# Designing a nanobody against a DUF4280 protein

The target is a DUF4280 domain-containing protein from Streptomycetaceae.

Target sequence: MGRLVVHGAAVTCSFGQGGPVPLTVLREDATAQGGPIATVADAVPLVNIPSFGVCVSPENPAVNATLESLGVLTPQPCVPVVSGPWEPGSPTVLVAGVPALTDASMCGCVWEGEITIVTAGQVATEVAG

Starting nanobody, numbered sequentially along the chain: QVQLVESGGGLVQAGGSLRLSCAASGSIFSDLIMGWYRQAPGKQRDFLAVIFILGFTYYADSVKGRFTISRDNAKNTAYLQMNSLKVEDTAVYYCAAFDFNDPDTLYWGQGTQVTVSS

The predicted pose of the binder on its target:
């Protein structure tokens, strides 16, 4: 059970330091209150999911290398390369055959960051599982 | 303001190879994280590869082992070496630059067409 997510929804990363950032949805095949409906495929780095600013994950090789070079783990630029699509998608709402995103959906970056949805960008539409 | 110009696209037979180049200007190239994306007709632009300032690379699973991103800071140029090309690699390929000192700004080139024939 969760709300449909639309363009402009706020997302965050567990290793990011810049606070929530807006999700971008480029397809306009279906809309809800507040804009185009996001799907589980809207996980393209820097196209759908913007940079979370900096990354502090020790699993990020650029961050890890700063321990050797600087003596202390130092934040490095975030490029949110994801390890898979958003999961779960809506079991009932599809956009062009792709499950819609709900505010319960999550995805991970390849350096163990957990990317989650803070606000869905709309409040009118909830979907049952 | 960063300007990016891709080159090296064209027609190639399946199983063949192609090298794309992306010349950058208007910023300090060594401060740019460089990436390659592609867009097939009717599809969203998709991530392929990124090379970080310190030279670490990461690849999408669909191209890992076949594509290699590299950079030449002396020439202000990033490259994408594409081997073992398949018909499904047919797309417009885009270079992207992410400025380390201005992380809110993503720059794109105009794209170069790659067509893989069977």
């Amino acid at each position: 059970m969760g709300r449909l997510v639309v363009h402009g929804a706020a997302v965050t990363c567990s290793f990011g330091q810049g606070g929530p950032v807006p999700l971008t949805v480029l397809r306009e095949d279906a809309t809800a209150q507040g804009g185009p409906i996001a799907t589980v495929a809207d996980a393209v780095p820097l196209v759908n999911i913007p940079s979370f600013g900096v990354c502090v994950s020790p699993e990020n090789p650029a961050v890890n290398a700063t321990l050797e070079s600087l003596g202390v783990l130092t934040p490095q630029p975030c490029v949110p390369v994801v390890s898979g699509p958003w999961e779960p998608g809506s079991p009932t709402v599809l956009v062009a055959g792709v499950p819609a995103l709900t505010d319960a959906s999550m995805c991970g970056c390849v350096w163990e960051g957990e990317i989650t949805i803070v606000t869905a960008g709309q409040v009118a539409t909830e979907v049952a599982g | 303001q960063v300007q990016l110009v891709e080159s090296g696209g064209g027609l190639v037979q399946a199983g063949g190879s192609l090298r794309l180049s992306c010349a950058a200007s208007g910023s300090i190239f060594s401060d740019l994280i460089m990436g390659w994306y592609r867009q097939a007709p009717g599809k969203q632009r998709d991530f392929l590869a990124v090379i970080f300032i310190l030279g670490f690379t990461y690849y999408a699973d669909s191209v890992k082992g076949r594509f290699t991103i590299s950079r030449d800071n002396a020439k202000n140029t990033a490259y994408l070496q594409m081997n073992s090309l398949k018909v499904e690699d047919t797309a417009v390929y885009y270079c992207a630059a992410f400025d380390f000192n201005d992380p809110d700004t993503l720059y794109w080139g105009q794209g170069t067409q790659v067509t893989v024939s069977s």

Nothing here was measured: all structures and effects on binding are a model's predictions.

## CDR2 and nearby positions

What does Val50Trp + Phe56Trp + Leu106Val do to the starting design? It is predicted to impair binding. In CDR2, Trp50 fills out a marginal contact, reaching target Leu46 and Val79, while Trp56 keeps target Pro61 but trades helix residues Ala62 and Ala65 for Trp111. CDR3's Val106 still meets target Leu46, but framework Tyr37 loses target Val44. Two bulky rings may shift the fit.

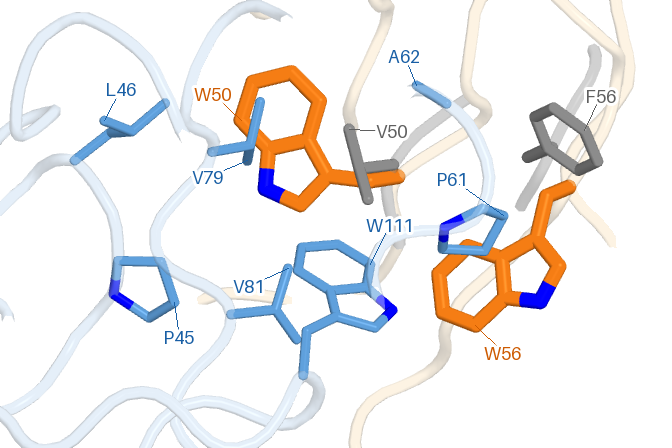
Phe56Trp and Val50Trp near target Leu46, Pro61, Val79 and Trp111, with old side chains gray, new ones orange and target residues blue. Each close-up shows one of several predicted models, with close polar atoms joined by dashes; the text goes by what most predictions agree on, which may be fewer bonds.

How does Ile33Thr + Phe52Tyr + Phe56Tyr fare? It ranks far lower than the parent, the best design so far. The parent's CDR1 Ile33 touches target Pro77 and Val79, its Phe52 touches Val79 and Trp111, and its Phe56 lies on the helix. The variant has no reliable modelled placement. Each change adds a hydroxyl, which may be costly to bury against these nonpolar surfaces.

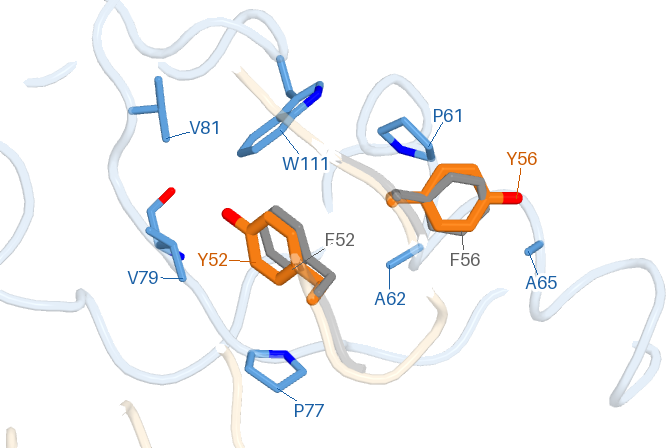
Phe52Tyr and Phe56Tyr, laid onto the parent's pose, near target Pro61, Ala62, Val79 and Trp111.

## CDR3 and its supporting loops

What follows from Phe98Leu + Leu106Asp, both in CDR3? The pair is predicted to improve binding and becomes the parent. Phe98 packed against target Leu46 and Val79, whereas Leu98 only grazes Ser51, Cys78 and Val79. Asp106 loosens the contact with target Leu46. However, binder Tyr37, Arg45 and Pro103 gain packing on target Pro45, Val47 and Gly53, respectively, so less bulk may let the surrounding surfaces settle together.

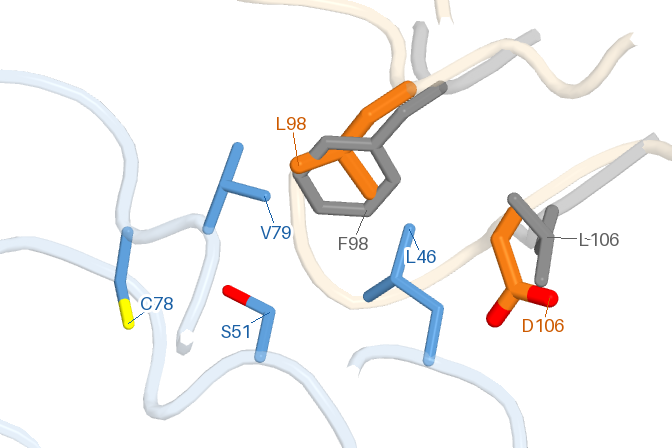
Phe98Leu and Leu106Asp with target Leu46, Ser51, Cys78 and Val79.

What about Ile33Val + Ile53Leu + Asp104Phe? This set ranks higher and is carried forward. Asp104 hardly reached target Gly53, but Phe104 covers Gly18, Val21, Phe52 and Gly53, plausibly because a flat ring lies well against glycines. Val33 keeps only target Pro77, and CDR2's Leu53 brushes Gln76 and Pro77. Binder Leu98 now packs against target Leu46 and Ser51, and binder Pro103 makes a backbone hydrogen bond to that serine. No single change can be credited.

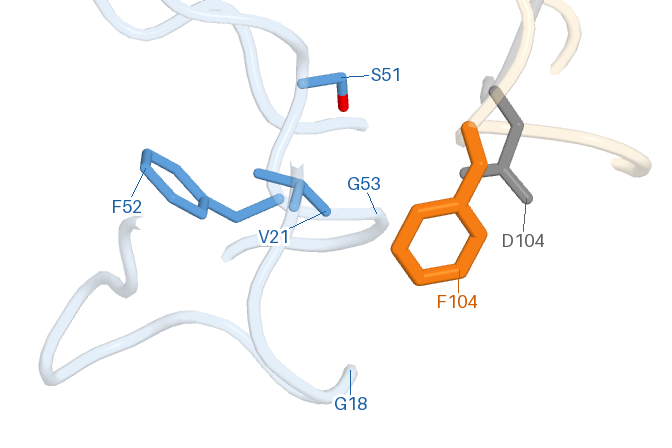
Asp104Phe with target Gly18, Val21, Phe52 and Gly53.

Where does Phe52Met + Phe104Trp land? It is predicted to be harmless but no better, so the parent stays. Of target Ala62, Val79 and Trp111, Met52 retains only the tryptophan. Trp104 holds the two target glycines but loses Val21 and Phe52, while binder Leu53 gains packing on target Pro77. Both replacements remain large and hydrophobic, which may suffice.

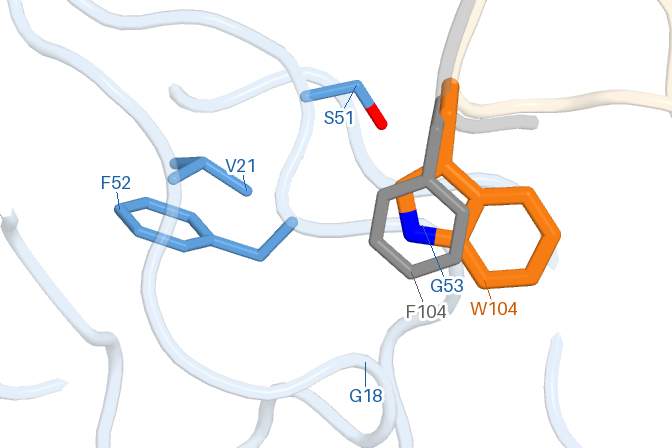
Phe104Trp with target Gly18, Val21, Phe52 and Gly53.

What is the effect of Val50Ile + Tyr58Ile + Phe104Leu? It is predicted to diminish binding. Ile50 sits more firmly on target Val79, and binder Phe100 picks up Gln76. But CDR2's Tyr58 spanned target Val81, Val110 and Trp111, and the shorter Ile58 misses Val110. Leu104 keeps only target Gly53. Either lost ring could matter.

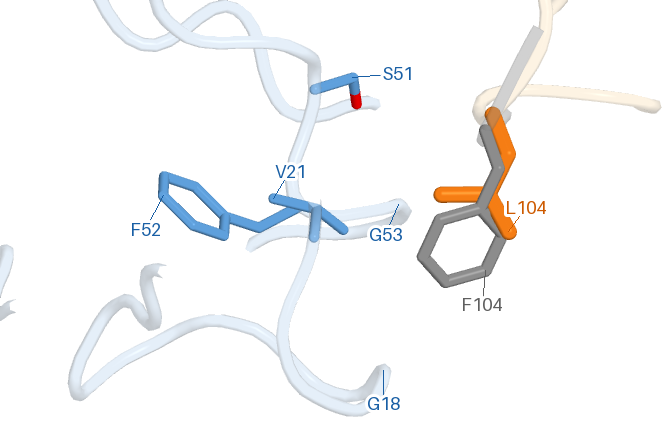
Phe104Leu with target Gly18, Val21, Phe52 and Gly53.

## The target's helix and hydrophobic loops

How does Phe56Leu + Tyr58Phe compare? It ranks lower. Leu56 holds target Pro61 but gives up Ala62, and binder Leu98 loses target Leu46. Phe58 preserves all three of the tyrosine's partners. Reduced helix coverage is one possible cause, though the missing hydroxyl cannot be excluded.

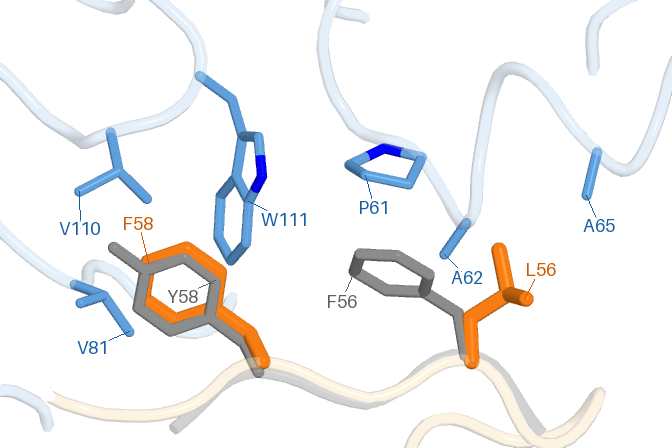
Tyr58Phe and Phe56Leu with target Pro61, Ala62, Val81, Val110 and Trp111.

What happens with Val33Leu + Phe104His? Predicted binding is about unchanged, and the parent is kept. Leu33 adds target Val79 to its Pro77 contact, while binder Phe52 loses that valine. Binder Leu53 gains target Pro77. The smaller, more polar His104 retains only target Phe52 and Gly53, so gains and losses may cancel.

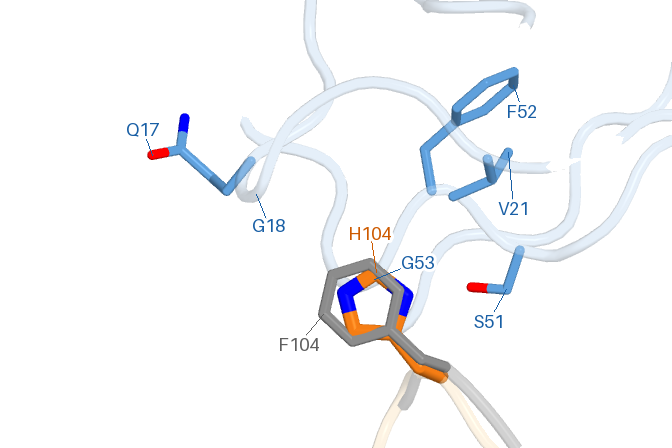
Phe104His with target Gly18, Val21, Phe52 and Gly53.

What does Phe52Leu + Tyr58Trp + Leu98Phe bring? It is predicted to destabilize the complex severely. Leu52 exchanges target Ala62, Val79 and Trp111 for Pro61, and Trp58 also loses Trp111. Binder Phe104 slips off target Phe52. Phe98 adds target Cys78 and Val79, and binder Val33 also reaches Val79, but these gains apparently cannot offset the losses.

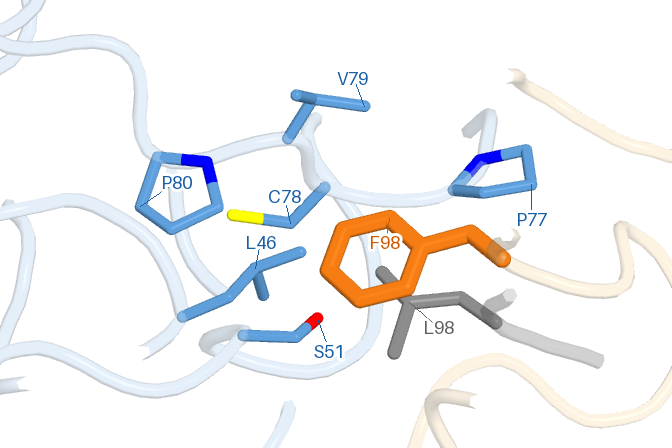
Leu98Phe with target Leu46, Ser51, Cys78 and Val79.

How does the design respond to Met34Ile + Phe56Pro? The pair is predicted to boost binding and forms the new parent. Pro56 meets target Pro61 and Ala62, as the phenylalanine did, and adds Ala65. Its compact ring may nestle against the helix and stiffen CDR2. Binder Gln44, Leu54 and Pro103 gain packing on target Val44, Ala65 and Pro77, respectively. CDR1 position 34 has no persistent target contact with either residue, though it could contribute indirectly.

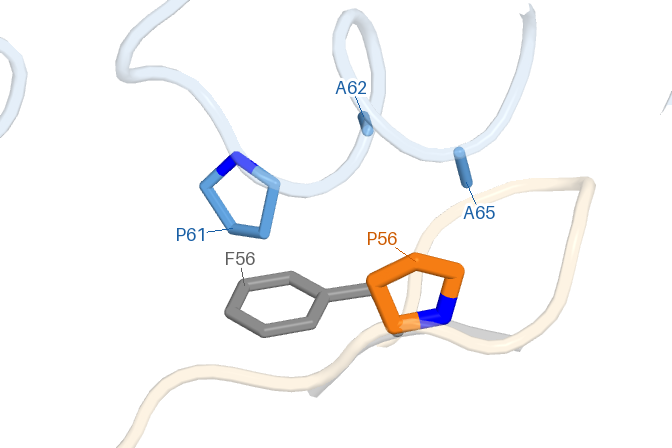
Phe56Pro with target Pro61, Ala62 and Ala65.

What comes of Phe52Ser + Tyr58Asn? It is predicted to be harmful. Ser52 keeps only target Ala62 and Asn58 only target Trp111, so small polar side chains probably cover too little of this hydrophobic patch. Binder Val50 picks up target Val79, while Gln44 loses its packing on target Val44.

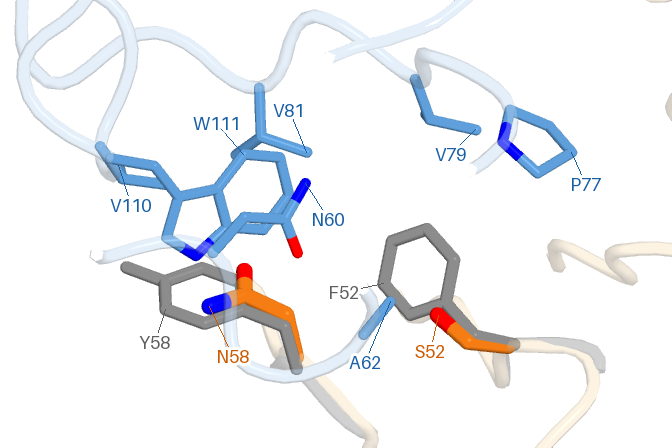
Phe52Ser and Tyr58Asn with target Ala62, Val79, Val81, Val110 and Trp111.

## The loops around target Leu46 and Pro77

Where does Tyr58Ile + Leu98Phe + Asp106Trp stand? It ranks far lower. Ile58 again misses target Val110. Phe98 trades target Ser51 for Pro77 and Val79, and Trp106 presses on Leu46, which the aspartate only skimmed. Despite gains by binder Val50 and Phe100, binder Val33, Arg45 and Phe52 lose target Pro77, Val47 and Trp111, respectively. Added CDR3 bulk may push neighboring contacts apart.

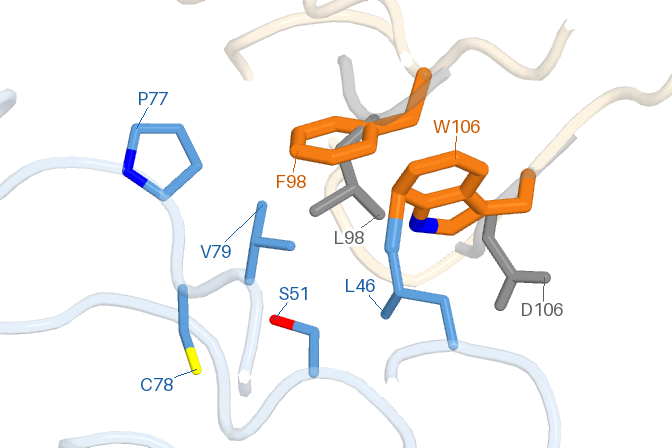
Leu98Phe and Asp106Trp with target Leu46, Ser51, Pro77 and Val79.

What does Phe100Lys + Phe104Leu do within CDR3? It ranks about level with the parent, which is retained. Lys100 only grazes target Pro77, where the phenylalanine packed, and Leu104 keeps just Gly53 of its target patch. The contacts do not explain this tolerance. It suggests that the earlier setback involving Phe104Leu owed more to Val50Ile or Tyr58Ile.

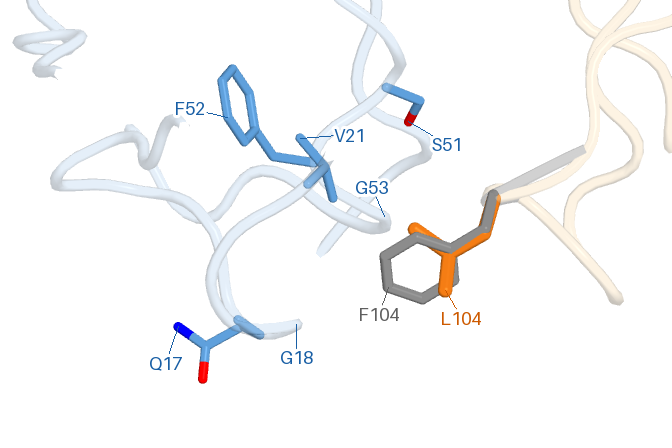
Phe104Leu with target Gly18, Val21, Phe52 and Gly53.

## CDR2 along the helix and beside target Trp111

How does Val33Pro + Pro56Ala perform? It is predicted to impair binding greatly. Pro33 still touches target Pro77, but Ala56 retains only Pro61 on the helix. Binder Leu98 and Pro103 lose target Leu46 and Pro77, respectively, although binder Val50 and Phe100 gain contacts. Proline restricts the backbone, so adding one and removing another may reshape both loops.

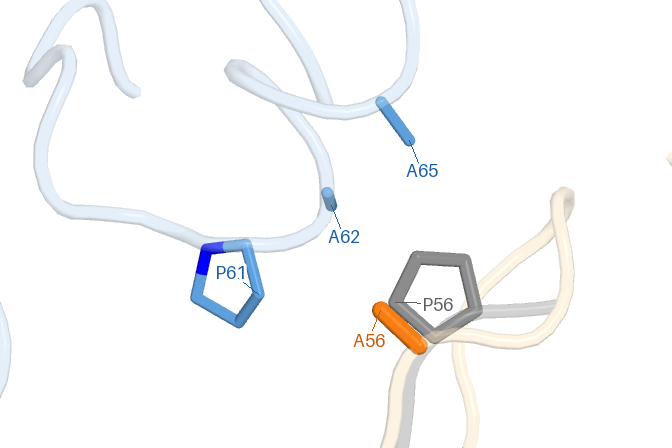
Pro56Ala with target Pro61, Ala62 and Ala65.

And Phe52Val + Tyr58Leu? This pair is predicted to diminish binding. Val52 only brushes target Val79 and Trp111, Leu58 misses Val110, and framework Phe47 loses target Val81. Binder Val33 shifts from target Pro77 to Val79, among other rearrangements. Both replacements are nonpolar, so size and shape seem to matter as well as hydrophobicity.

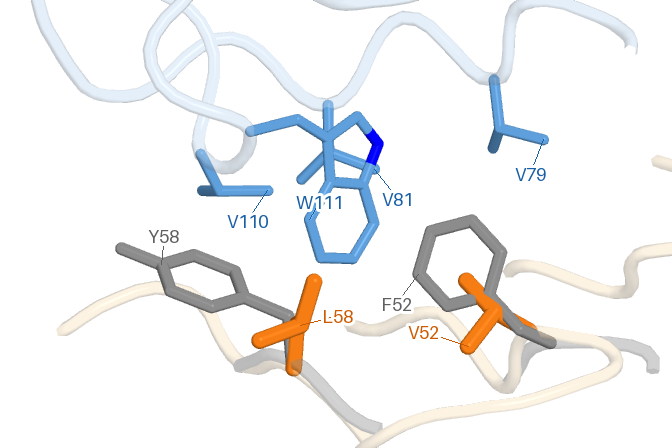
Tyr58Leu and Phe52Val, with the parent laid onto the new pose, near target Val79, Val81, Val110 and Trp111.

What results from Leu54Phe + Leu98Arg? The variant ranks far lower. In CDR2, Phe54 moves from target Ala65 and Thr66 to Thr66, Ser69 and Leu70. Arg98 keeps the leucine's partners and adds hydrogen bonds to target Ser51 and the Cys78 backbone, while binder Pro103 and Phe104 lose target Pro77 and Val21, respectively. Those bonds may not repay burying a charge, though Phe54 could share the blame.

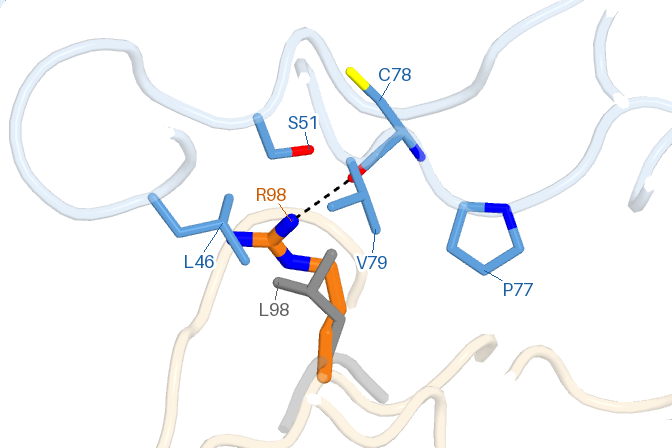
Leu98Arg with target Leu46, Ser51 and Cys78.

## What the target wants

The best design carries Ile33Val + Met34Ile + Ile53Leu + Phe56Pro + Phe98Leu + Asp104Phe + Leu106Asp. It ranks far higher than the start and has a confidently predicted interface.

Its sequence is: QVQLVESGGGLVQAGGSLRLSCAASGSIFSDLVIGWYRQAPGKQRDFLAVIFLLGPTYYADSVKGRFTISRDNAKNTAYLQMNSLKVEDTAVYYCAALDFNDPFTDYWGQGTQVTVSS

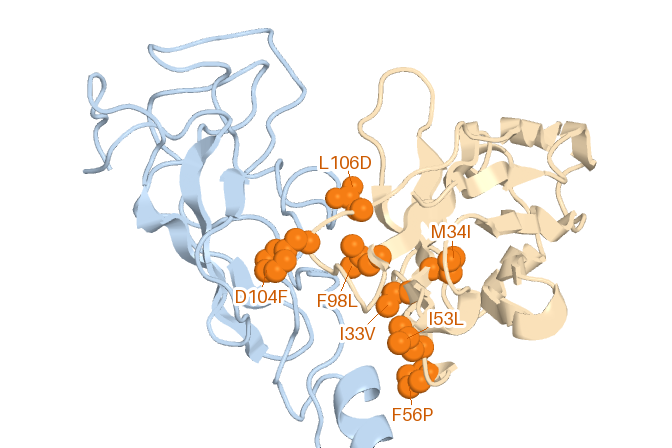
The final complex, with the target pale blue, the binder pale orange and side chains that differ from the start as orange spheres.

The predictions favor a largely hydrophobic binder with well-matched side-chain sizes, although grouped changes make individual preferences tentative. In CDR2, they favor Phe52, or possibly methionine, and Tyr58 over the target's Val79, Val81, Val110 and Trp111, with Leu54 and compact Pro56 along the helix. Binder Val33 and Leu53 supply aliphatic packing on target Pro77.

In CDR3, modest Leu98 beside target Leu46 and Ser51 is favored together with Asp106, and Pro103 contributes a backbone hydrogen bond. Phe104 covers the target's Gly53 patch most fully, but this position also tolerates tryptophan, histidine or leucine, and position 100 tolerates lysine.

Framework Tyr37, Gln44, Arg45, Phe47 and Trp108 were never varied. They grip the target's loop from Val44 to Asn48, with hydrogen bonds from Tyr37 and Gln44.

The predictions argue against small or polar residues at binder position 52, replacing Tyr58, bulk or charge at 98, and proline at 33 paired with its removal at 56. Extra contacts at one position are no reason to keep a change, since they often come with losses elsewhere.